Scientist: What is the target, and where does the binder sit?

Colleague: It is a multiubiquitin domain-containing protein from Propionibacteriales, possibly just one domain of it. The site spans several strands and loops, mixing hydrophobic and polar side chains. All structures and outcomes here are computed, and none has been checked by experiment.

Scientist: The target sequence is: MITATTETQKGPKHEVNLDGDVQPWPNPTITVPEIRGLAGWGEDQPVVMVDLKTNDERDLREDEVIDLKPGRGFSKKVKFKRGAK

The starting design, a 74-residue minibinder, is: SKYRVEVTVEGYDVTLFIPRDDGEYLPRVVIFEDGEPIAMFRPKLRPEDVEGKSLSDIILHIIRITREWLRERQ

Computed backbone of the complex, before any changes:
């Protein structure tokens, strides 16, 4: 009787801001590989989470599960010139 | 150094974050509605947009980019 189809997520969609590319996302959480896949970034691209009110960035670990909350965005980690070599 | 500029562009409240390290700018633009961030992007700055330009000129250039960005999304 009961279907094996699991009701994984219901309620409002979430949005993920990926360096200005805003995409819908069905879950309240996201992982770094999922961010890269949505954004079309390289498999090795380091990702930061951005507090959009302060511009504070936090490096994300590869195994991290991130809660999607208002005011969070995601960006490629960008280096400053001084540390190039 | 960190610079923060708050302006209105195309009717939106916009904050420009313009961090600078060792002569390189890494700007981010955040669009607000009702006090909440609803969008962000990184304006691309070419060497000719920065070299020999004042901070004011760079800010105006970013505002121009932001205006175009907003118009294309409407």
């Amino acid at each position: 009787m009961i279907t094996a189809t699991t009701e994984t997520q219901k309620g409002p969609k979430h949005e993920v801001n990926l360096d200005g590319d805003v995409q819908p996302w069905p879950n309240p959480t996201i992982t770094v590989p999922e961010i890269r896949g949505l954004a079309g970034w390289g498999e090795d691209q380091p990702v930061v989470m951005v507090d959009l009110k302060t511009n504070d960035e936090r490096d994300l670990r590869e195994d991290e599960v991130i809660d999607l909350k208002p005011g969070r965005g995601f960006s490629k980690k960008v280096k400053f010139k001084r540390g190039a070599k | 150094s960190k610079y923060r500029v708050e302006v209105t562009v195309e009717g939106y409240d916009v904050t420009l974050f313009i961090p600078r390290d060792d002569g390189e700018y890494l700007p981010r633009v955040v669009i607000f509605e009702d006090g909440e961030p609803i969008a962000m992007f990184r304006p691309k700055l070419r060497p000719e947009d920065v070299e020999g330009k004042s901070l004011s000129d760079i800010i105006l250039h970013i505002i121009r980019i932001t205006r175009e960005w907003l118009r294309e999304r409407q």

Each variant is compared with the template, the best design so far. Binder Arg42, in a loop, forms a salt bridge with target Glu57. After Arg42Tyr, does predicted binding go down?

Colleague: Yes, sharply, and the binder has no reliable placement. Tyrosine carries no positive charge, so losing the pairing with Glu57 is the likely cause.

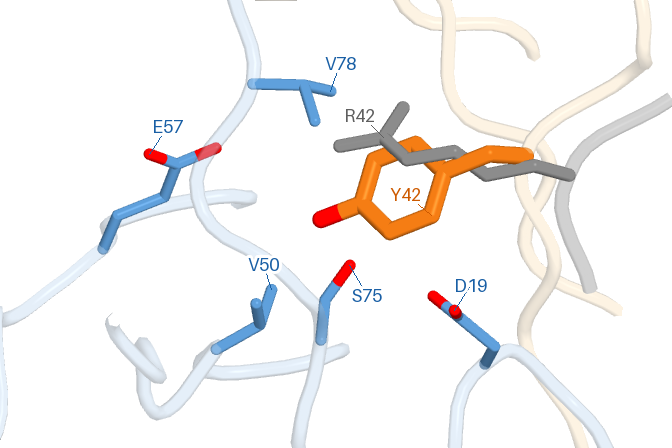
Arg42Tyr is shown near target Asp19, Val50 and Glu57, with the old side chain gray, the new one orange and target residues blue. Dashes in these pictures mark polar contacts in a single prediction; the text goes by what most predictions agree on, which may be fewer bonds.

Scientist: Binder Phe41, in strand 4, only grazes target Asp19 and Gly20. Is Phe41Ile predicted to be a worse binder than the template?

Colleague: No, it comes out about the same, so the template stays. Ile41 makes no lasting target contact, while binder Asp21 loses target Phe80 and binder Met40 loses target Gly73. The ring apparently adds little to the interface.

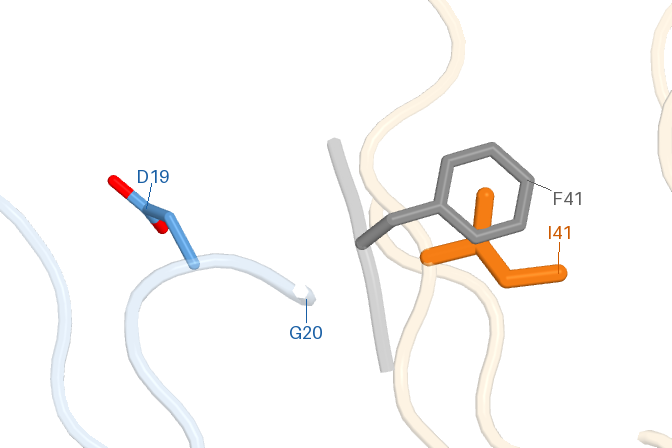
Phe41Ile is shown with target Asp19 and Gly20.

Scientist: Binder Val30, in strand 3, rests against target Leu52. Would Val30Ala hurt how the binder sticks?

Colleague: Yes, it is predicted to hurt, and the binding mode becomes uncertain. Alanine is probably too short to maintain the hydrophobic contact with Leu52.

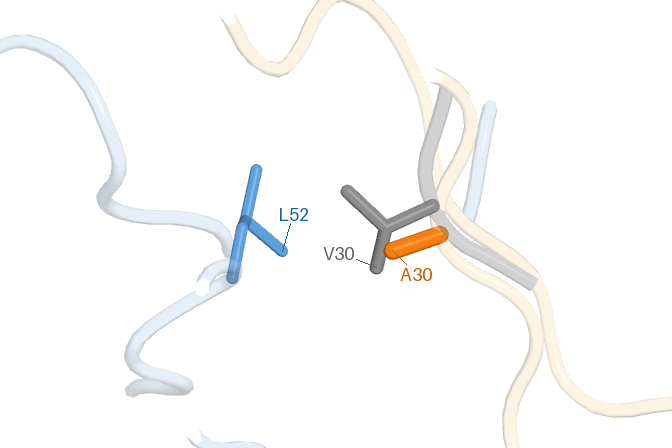
Val30Ala is shown with target Leu52.

Scientist: Binder Arg28, also in strand 3, lies against target Val50, hydrogen-bonds to Asn55 and Ser75, and forms a salt bridge with Glu57. Does modelled binding drop with Arg28Leu?

Colleague: Yes, a long way, and no convincing complex emerges. Leucine could suit Val50, but it lacks arginine's long reach and guanidinium tip, which probably tie those polar partners together.

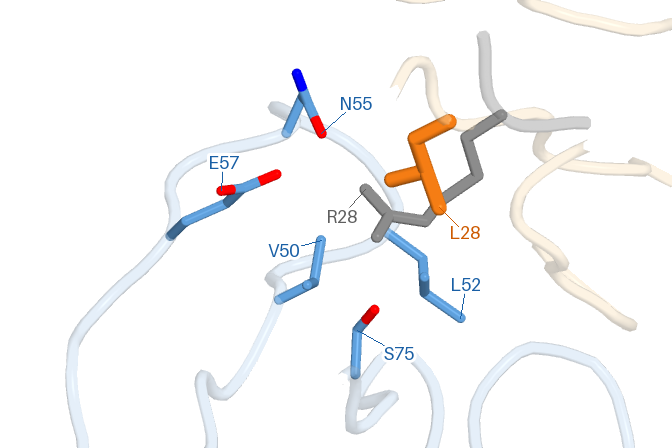
Arg28Leu is shown with target Val50, Asn55, Glu57 and Ser75.

Scientist: Binder Phe17, in strand 2, lies over target Thr54 and Asn55. Is the design expected to bind worse after Phe17Leu?

Colleague: Yes, much worse, with no dependable docking. Leucine is still hydrophobic, which suggests that this stretch of target loop needs the broad, flat ring against it.

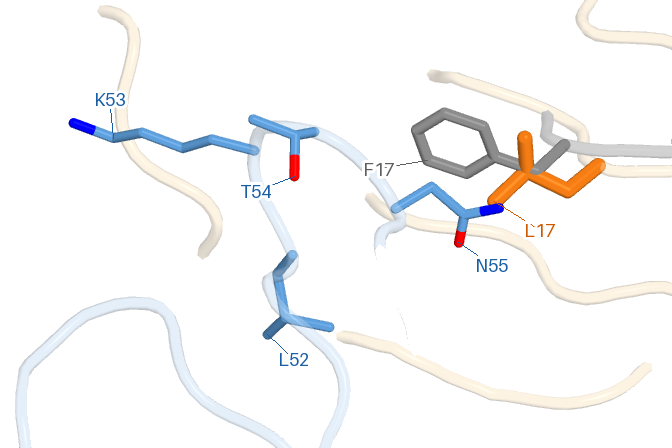
Phe17Leu is shown with target Lys53, Thr54 and Asn55.

Scientist: Binder Asp21, in strand 2, touches target Phe80. Would Asp21Glu weaken the grip?

Colleague: No, the prediction shows no real effect, and the template is unchanged. Glu21 still touches Phe80, though binder Pro37 loses target Lys53. With the charge preserved, a little extra length seems to make no difference.

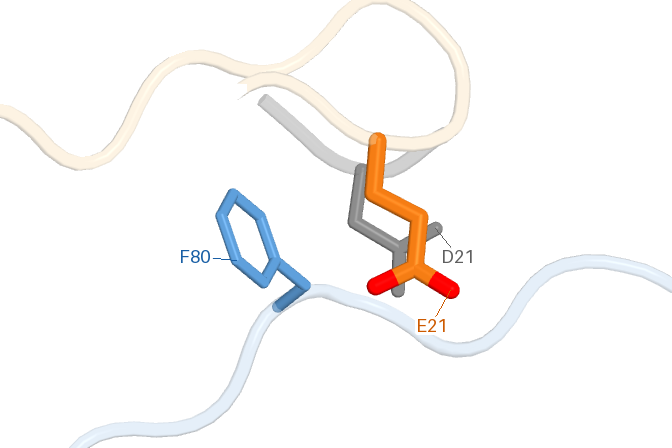
Asp21Glu is shown with target Phe80.

Scientist: Binder Met40, in strand 4, nestles among target Asn17, Asp19, Leu52 and Gly73, and its backbone hydrogen-bonds to that of Gly20. After Met40Arg, does computed binding fall?

Colleague: Yes, steeply, and where the binder sits becomes unclear. Methionine is flexible and uncharged. Arginine probably pushes a charge into a partly hydrophobic recess, where shedding its water is costly.

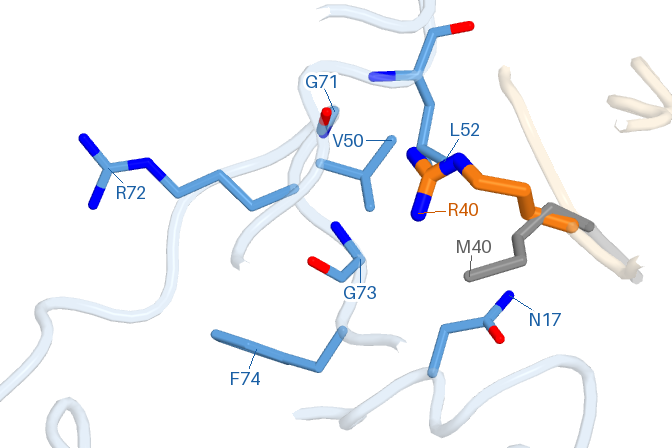
Met40Arg is laid onto the earlier design's pose, with target Asn17, Val50, Leu52, Gly73 and Phe74.

Scientist: Back at binder Asp21, against target Phe80, is Asp21Asn predicted to bind worse than the template?

Colleague: No, it is predicted to bind better, and it becomes the template. Asn21 keeps the Phe80 contact, binder Glu24 now reaches that ring too, and binder Arg28 settles against target Asn55. A neutral amide may sit more comfortably than a carboxylate beside an aromatic ring.

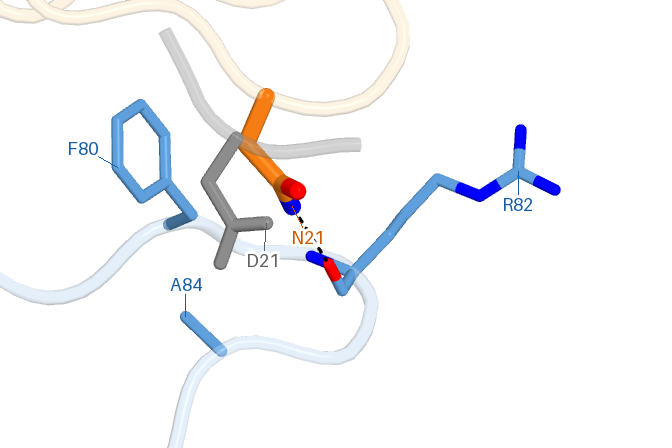
Asp21Asn is shown with target Phe80, Arg82 and Ala84.

Scientist: Binder Asn21 now occupies that spot beside target Phe80. Would Asn21His hurt binding?

Colleague: Yes, it is expected to hurt, so Asn21 stays. His21 still touches Phe80, but binder Glu24 loses both that ring and a hydrogen bond to the backbone of target Lys81. Binder Arg28 also stops packing against target Asn55. The bulkier histidine may disturb its neighbours' fit.

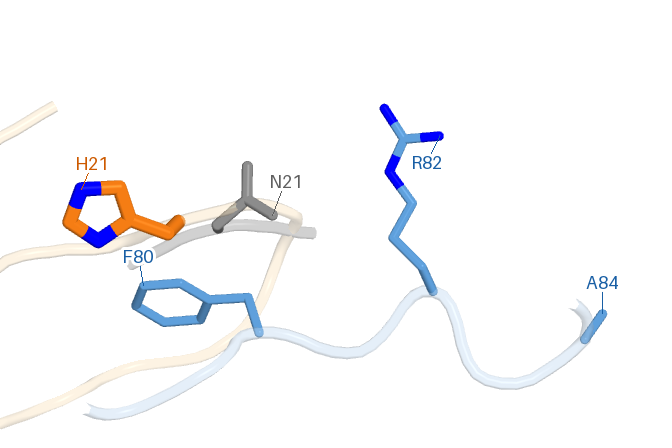
Asn21His is shown with target Phe80, Arg82 and Ala84.

Scientist: Binder Leu26, in strand 3, lies along target Val78, Lys79 and Phe80. With Leu26Ile, does predicted binding decline?

Colleague: Yes, greatly. Ile26 reaches only Val78, and the packing of binder Glu24 on target Phe80 and binder Arg28 on target Asn55 disappears. Isoleucine is the same size but branches nearer the backbone, so shape is the likely problem.

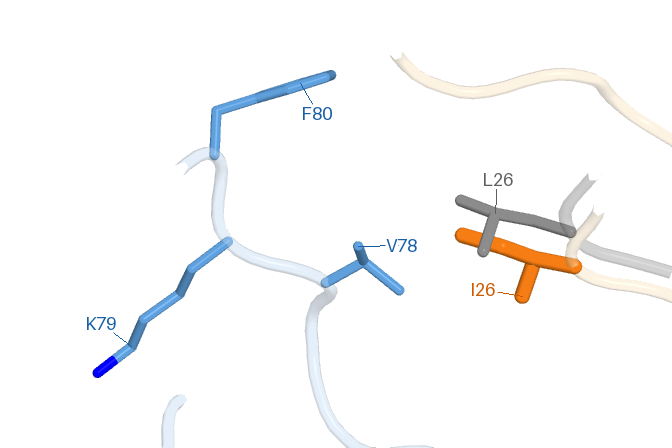
Leu26Ile is shown with target Val78, Lys79 and Phe80.

Scientist: In this template, binder Phe17 covers target Lys53 as well as Thr54 and Asn55. Does Phe17Gly make a poorer binder in the predictions?

Colleague: Yes, far poorer, with no trustworthy arrangement of the chains. Glycine removes the side chain and may loosen the strand too. Together with the leucine result, this points to a need for the ring's surface.

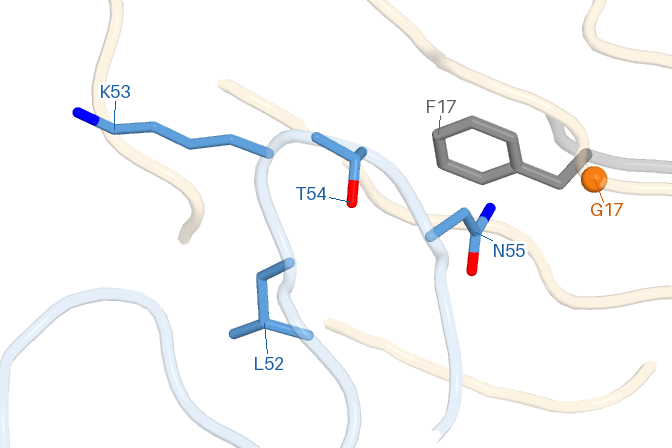
Phe17Gly is shown with target Lys53, Thr54 and Asn55.

Scientist: Binder Arg28 presses against target Val50 and Asn55, keeping its polar bonds to Asn55, Ser75 and Glu57. Would Arg28Ile harm the interaction?

Colleague: Yes, the predicted harm is large, and the binder's position is unresolved. Isoleucine favors strands, but like leucine it offers those polar groups nothing, which probably outweighs any benefit.

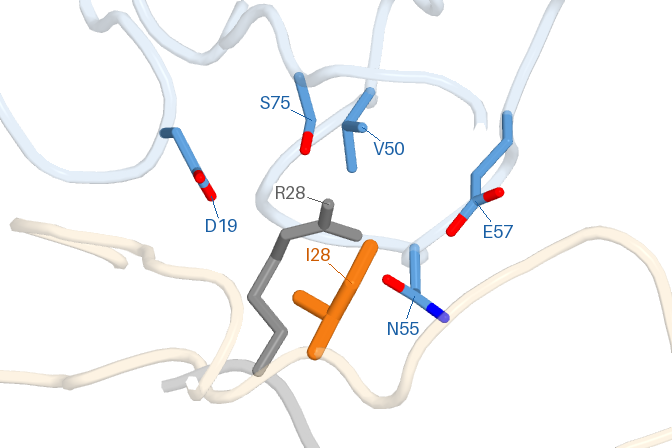
Arg28Ile is shown with target Val50, Asn55, Glu57 and Ser75.

Scientist: Take the same binder arginine, linking target Val50, Asn55, Glu57 and Ser75. After Arg28Lys, does expected binding go down?

Colleague: Yes, heavily, again without a credible complex. Lysine keeps the positive charge, so charge alone seems insufficient. Its shorter chain and compact amine probably cannot span the partners that a flat guanidinium group reaches together.

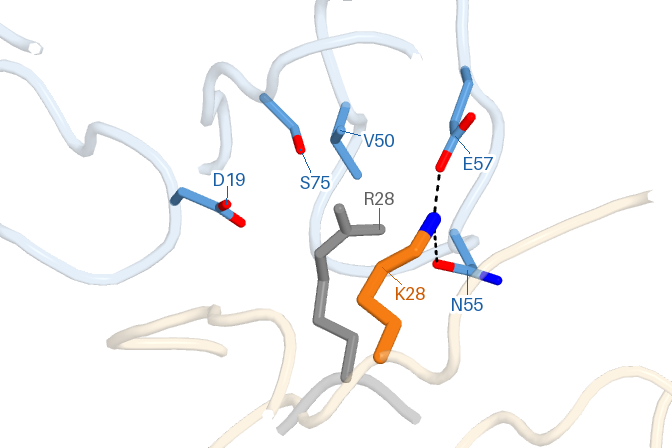
Arg28Lys is shown with target Asp19, Asn55, Glu57 and Ser75.

Scientist: Returning to binder Val30 and its contact with target Leu52, is Val30Ile modelled as a worse binder than the template?

Colleague: Yes, considerably worse. Ile30 still meets Leu52, and binder Pro19 gains contact with target Phe80, but binder Phe17 loses target Lys53. Those shifts hardly explain so large a drop. Since alanine also fares worse, the space may fit valine closely.

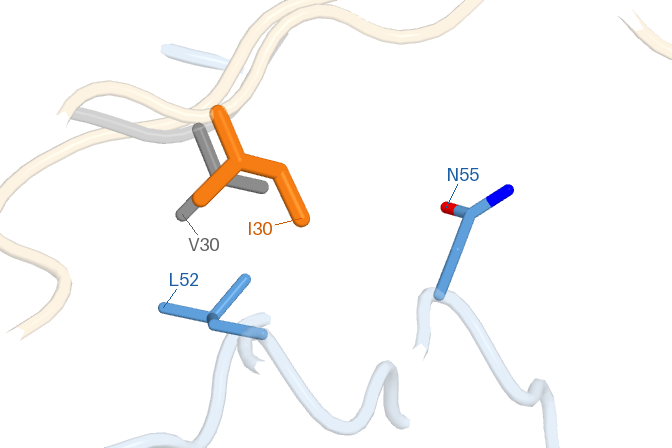
Val30Ile is shown with target Leu52 and Asn55.

Scientist: Binder Pro19, in strand 2, just brushes target Asn55 and Phe80. Would Pro19Asn hurt how it sticks?

Colleague: No, it is predicted to help, and it joins Asn21 in the template. Asn19 brushes the same residues, while binder Phe17 loses target Lys53 and binder Arg28 packs less against target Asn55. The contacts don't explain the gain. Replacing proline restores a backbone NH and some freedom, which may suit the strand.

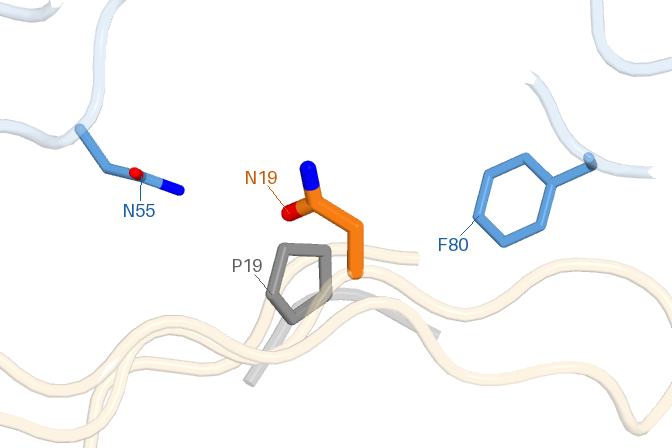
Pro19Asn is shown with target Asn55 and Phe80.

Scientist: Binder Asp22, in a loop, has no persistent contact with the target. Does Asp22Gly lower predicted binding?

Colleague: No, it raises it, and this variant becomes the template. Gly22 makes no stable contact either, but binder Phe17 regains target Lys53. The effect is presumably indirect: glycine may ease the turn between strands 2 and 3, or removing the charge may help.

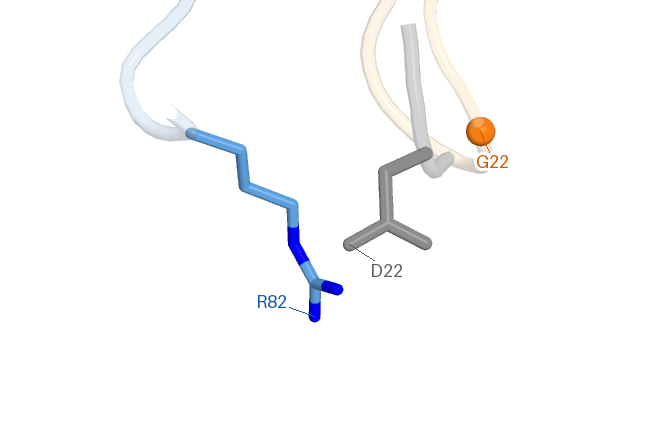
Asp22Gly is shown with target Arg82.

Scientist: Binder Met40 now sits among target Leu18, Asp19, Val50, Leu52, Gly73 and Phe74, still bonded to the Gly20 backbone. Is the design predicted to bind worse with Met40Lys?

Colleague: Yes, far worse, and it finds no reliable seat. Lysine is long and flexible like methionine, but ends in a charge. As with arginine, burying that charge among hydrophobic residues is the likely penalty, even with Asp19 nearby.

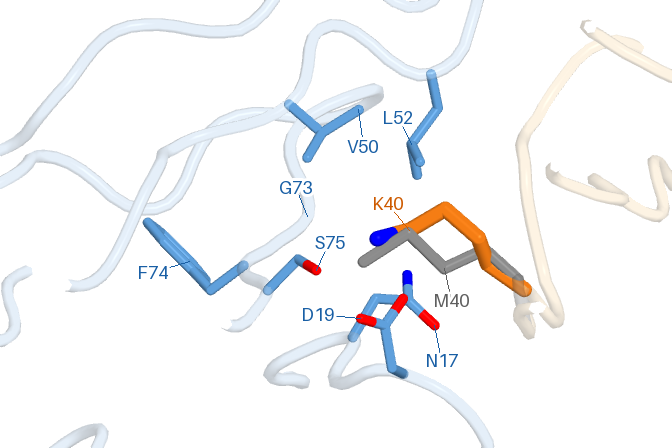
Met40Lys is laid onto the earlier design's pose, with target Asp19, Val50, Leu52, Gly73 and Phe74.

Scientist: Which design is best overall?

Colleague: The one carrying Pro19Asn/Asp21Asn/Asp22Gly. It is predicted to bind far better than the start, with a confidently modelled interface. Its sequence is: SKYRVEVTVEGYDVTLFINRNGGEYLPRVVIFEDGEPIAMFRPKLRPEDVEGKSLSDIILHIIRITREWLRERQ

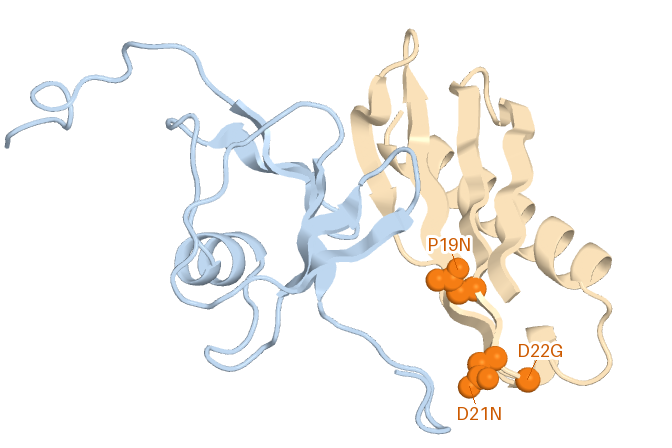
The whole final complex is shown with the target pale blue, the binder pale orange and the side chains that differ from the start as orange spheres.

Scientist: So what does this target want from a binder?

Colleague: The predictions favor keeping the core contacts intact. Binder Arg28 serves target Asn55, Glu57 and Ser75, and reaches Asp19 in the final design, while binder Arg42 also pairs with Glu57. Binder Met40 supplies a flexible, uncharged chain for the recess by target Val50, Leu52 and Phe74. Shape matters too: the binder's aromatic Phe17 lies over target Lys53 to Asn55, its Leu26 along target Val78 to Phe80, and its Val30 against target Leu52.

The predicted gains lie at the edge, with small neutral amides at binder positions 19 and 21, beside target Phe80, and glycine in the adjoining loop at 22. The predictions argue against histidine at binder position 21, a positive charge at 40, a smaller side chain at 17, and replacing either of those arginines. Even conservative swaps, such as lysine at 28 or isoleucine at 26 or 30, are best avoided.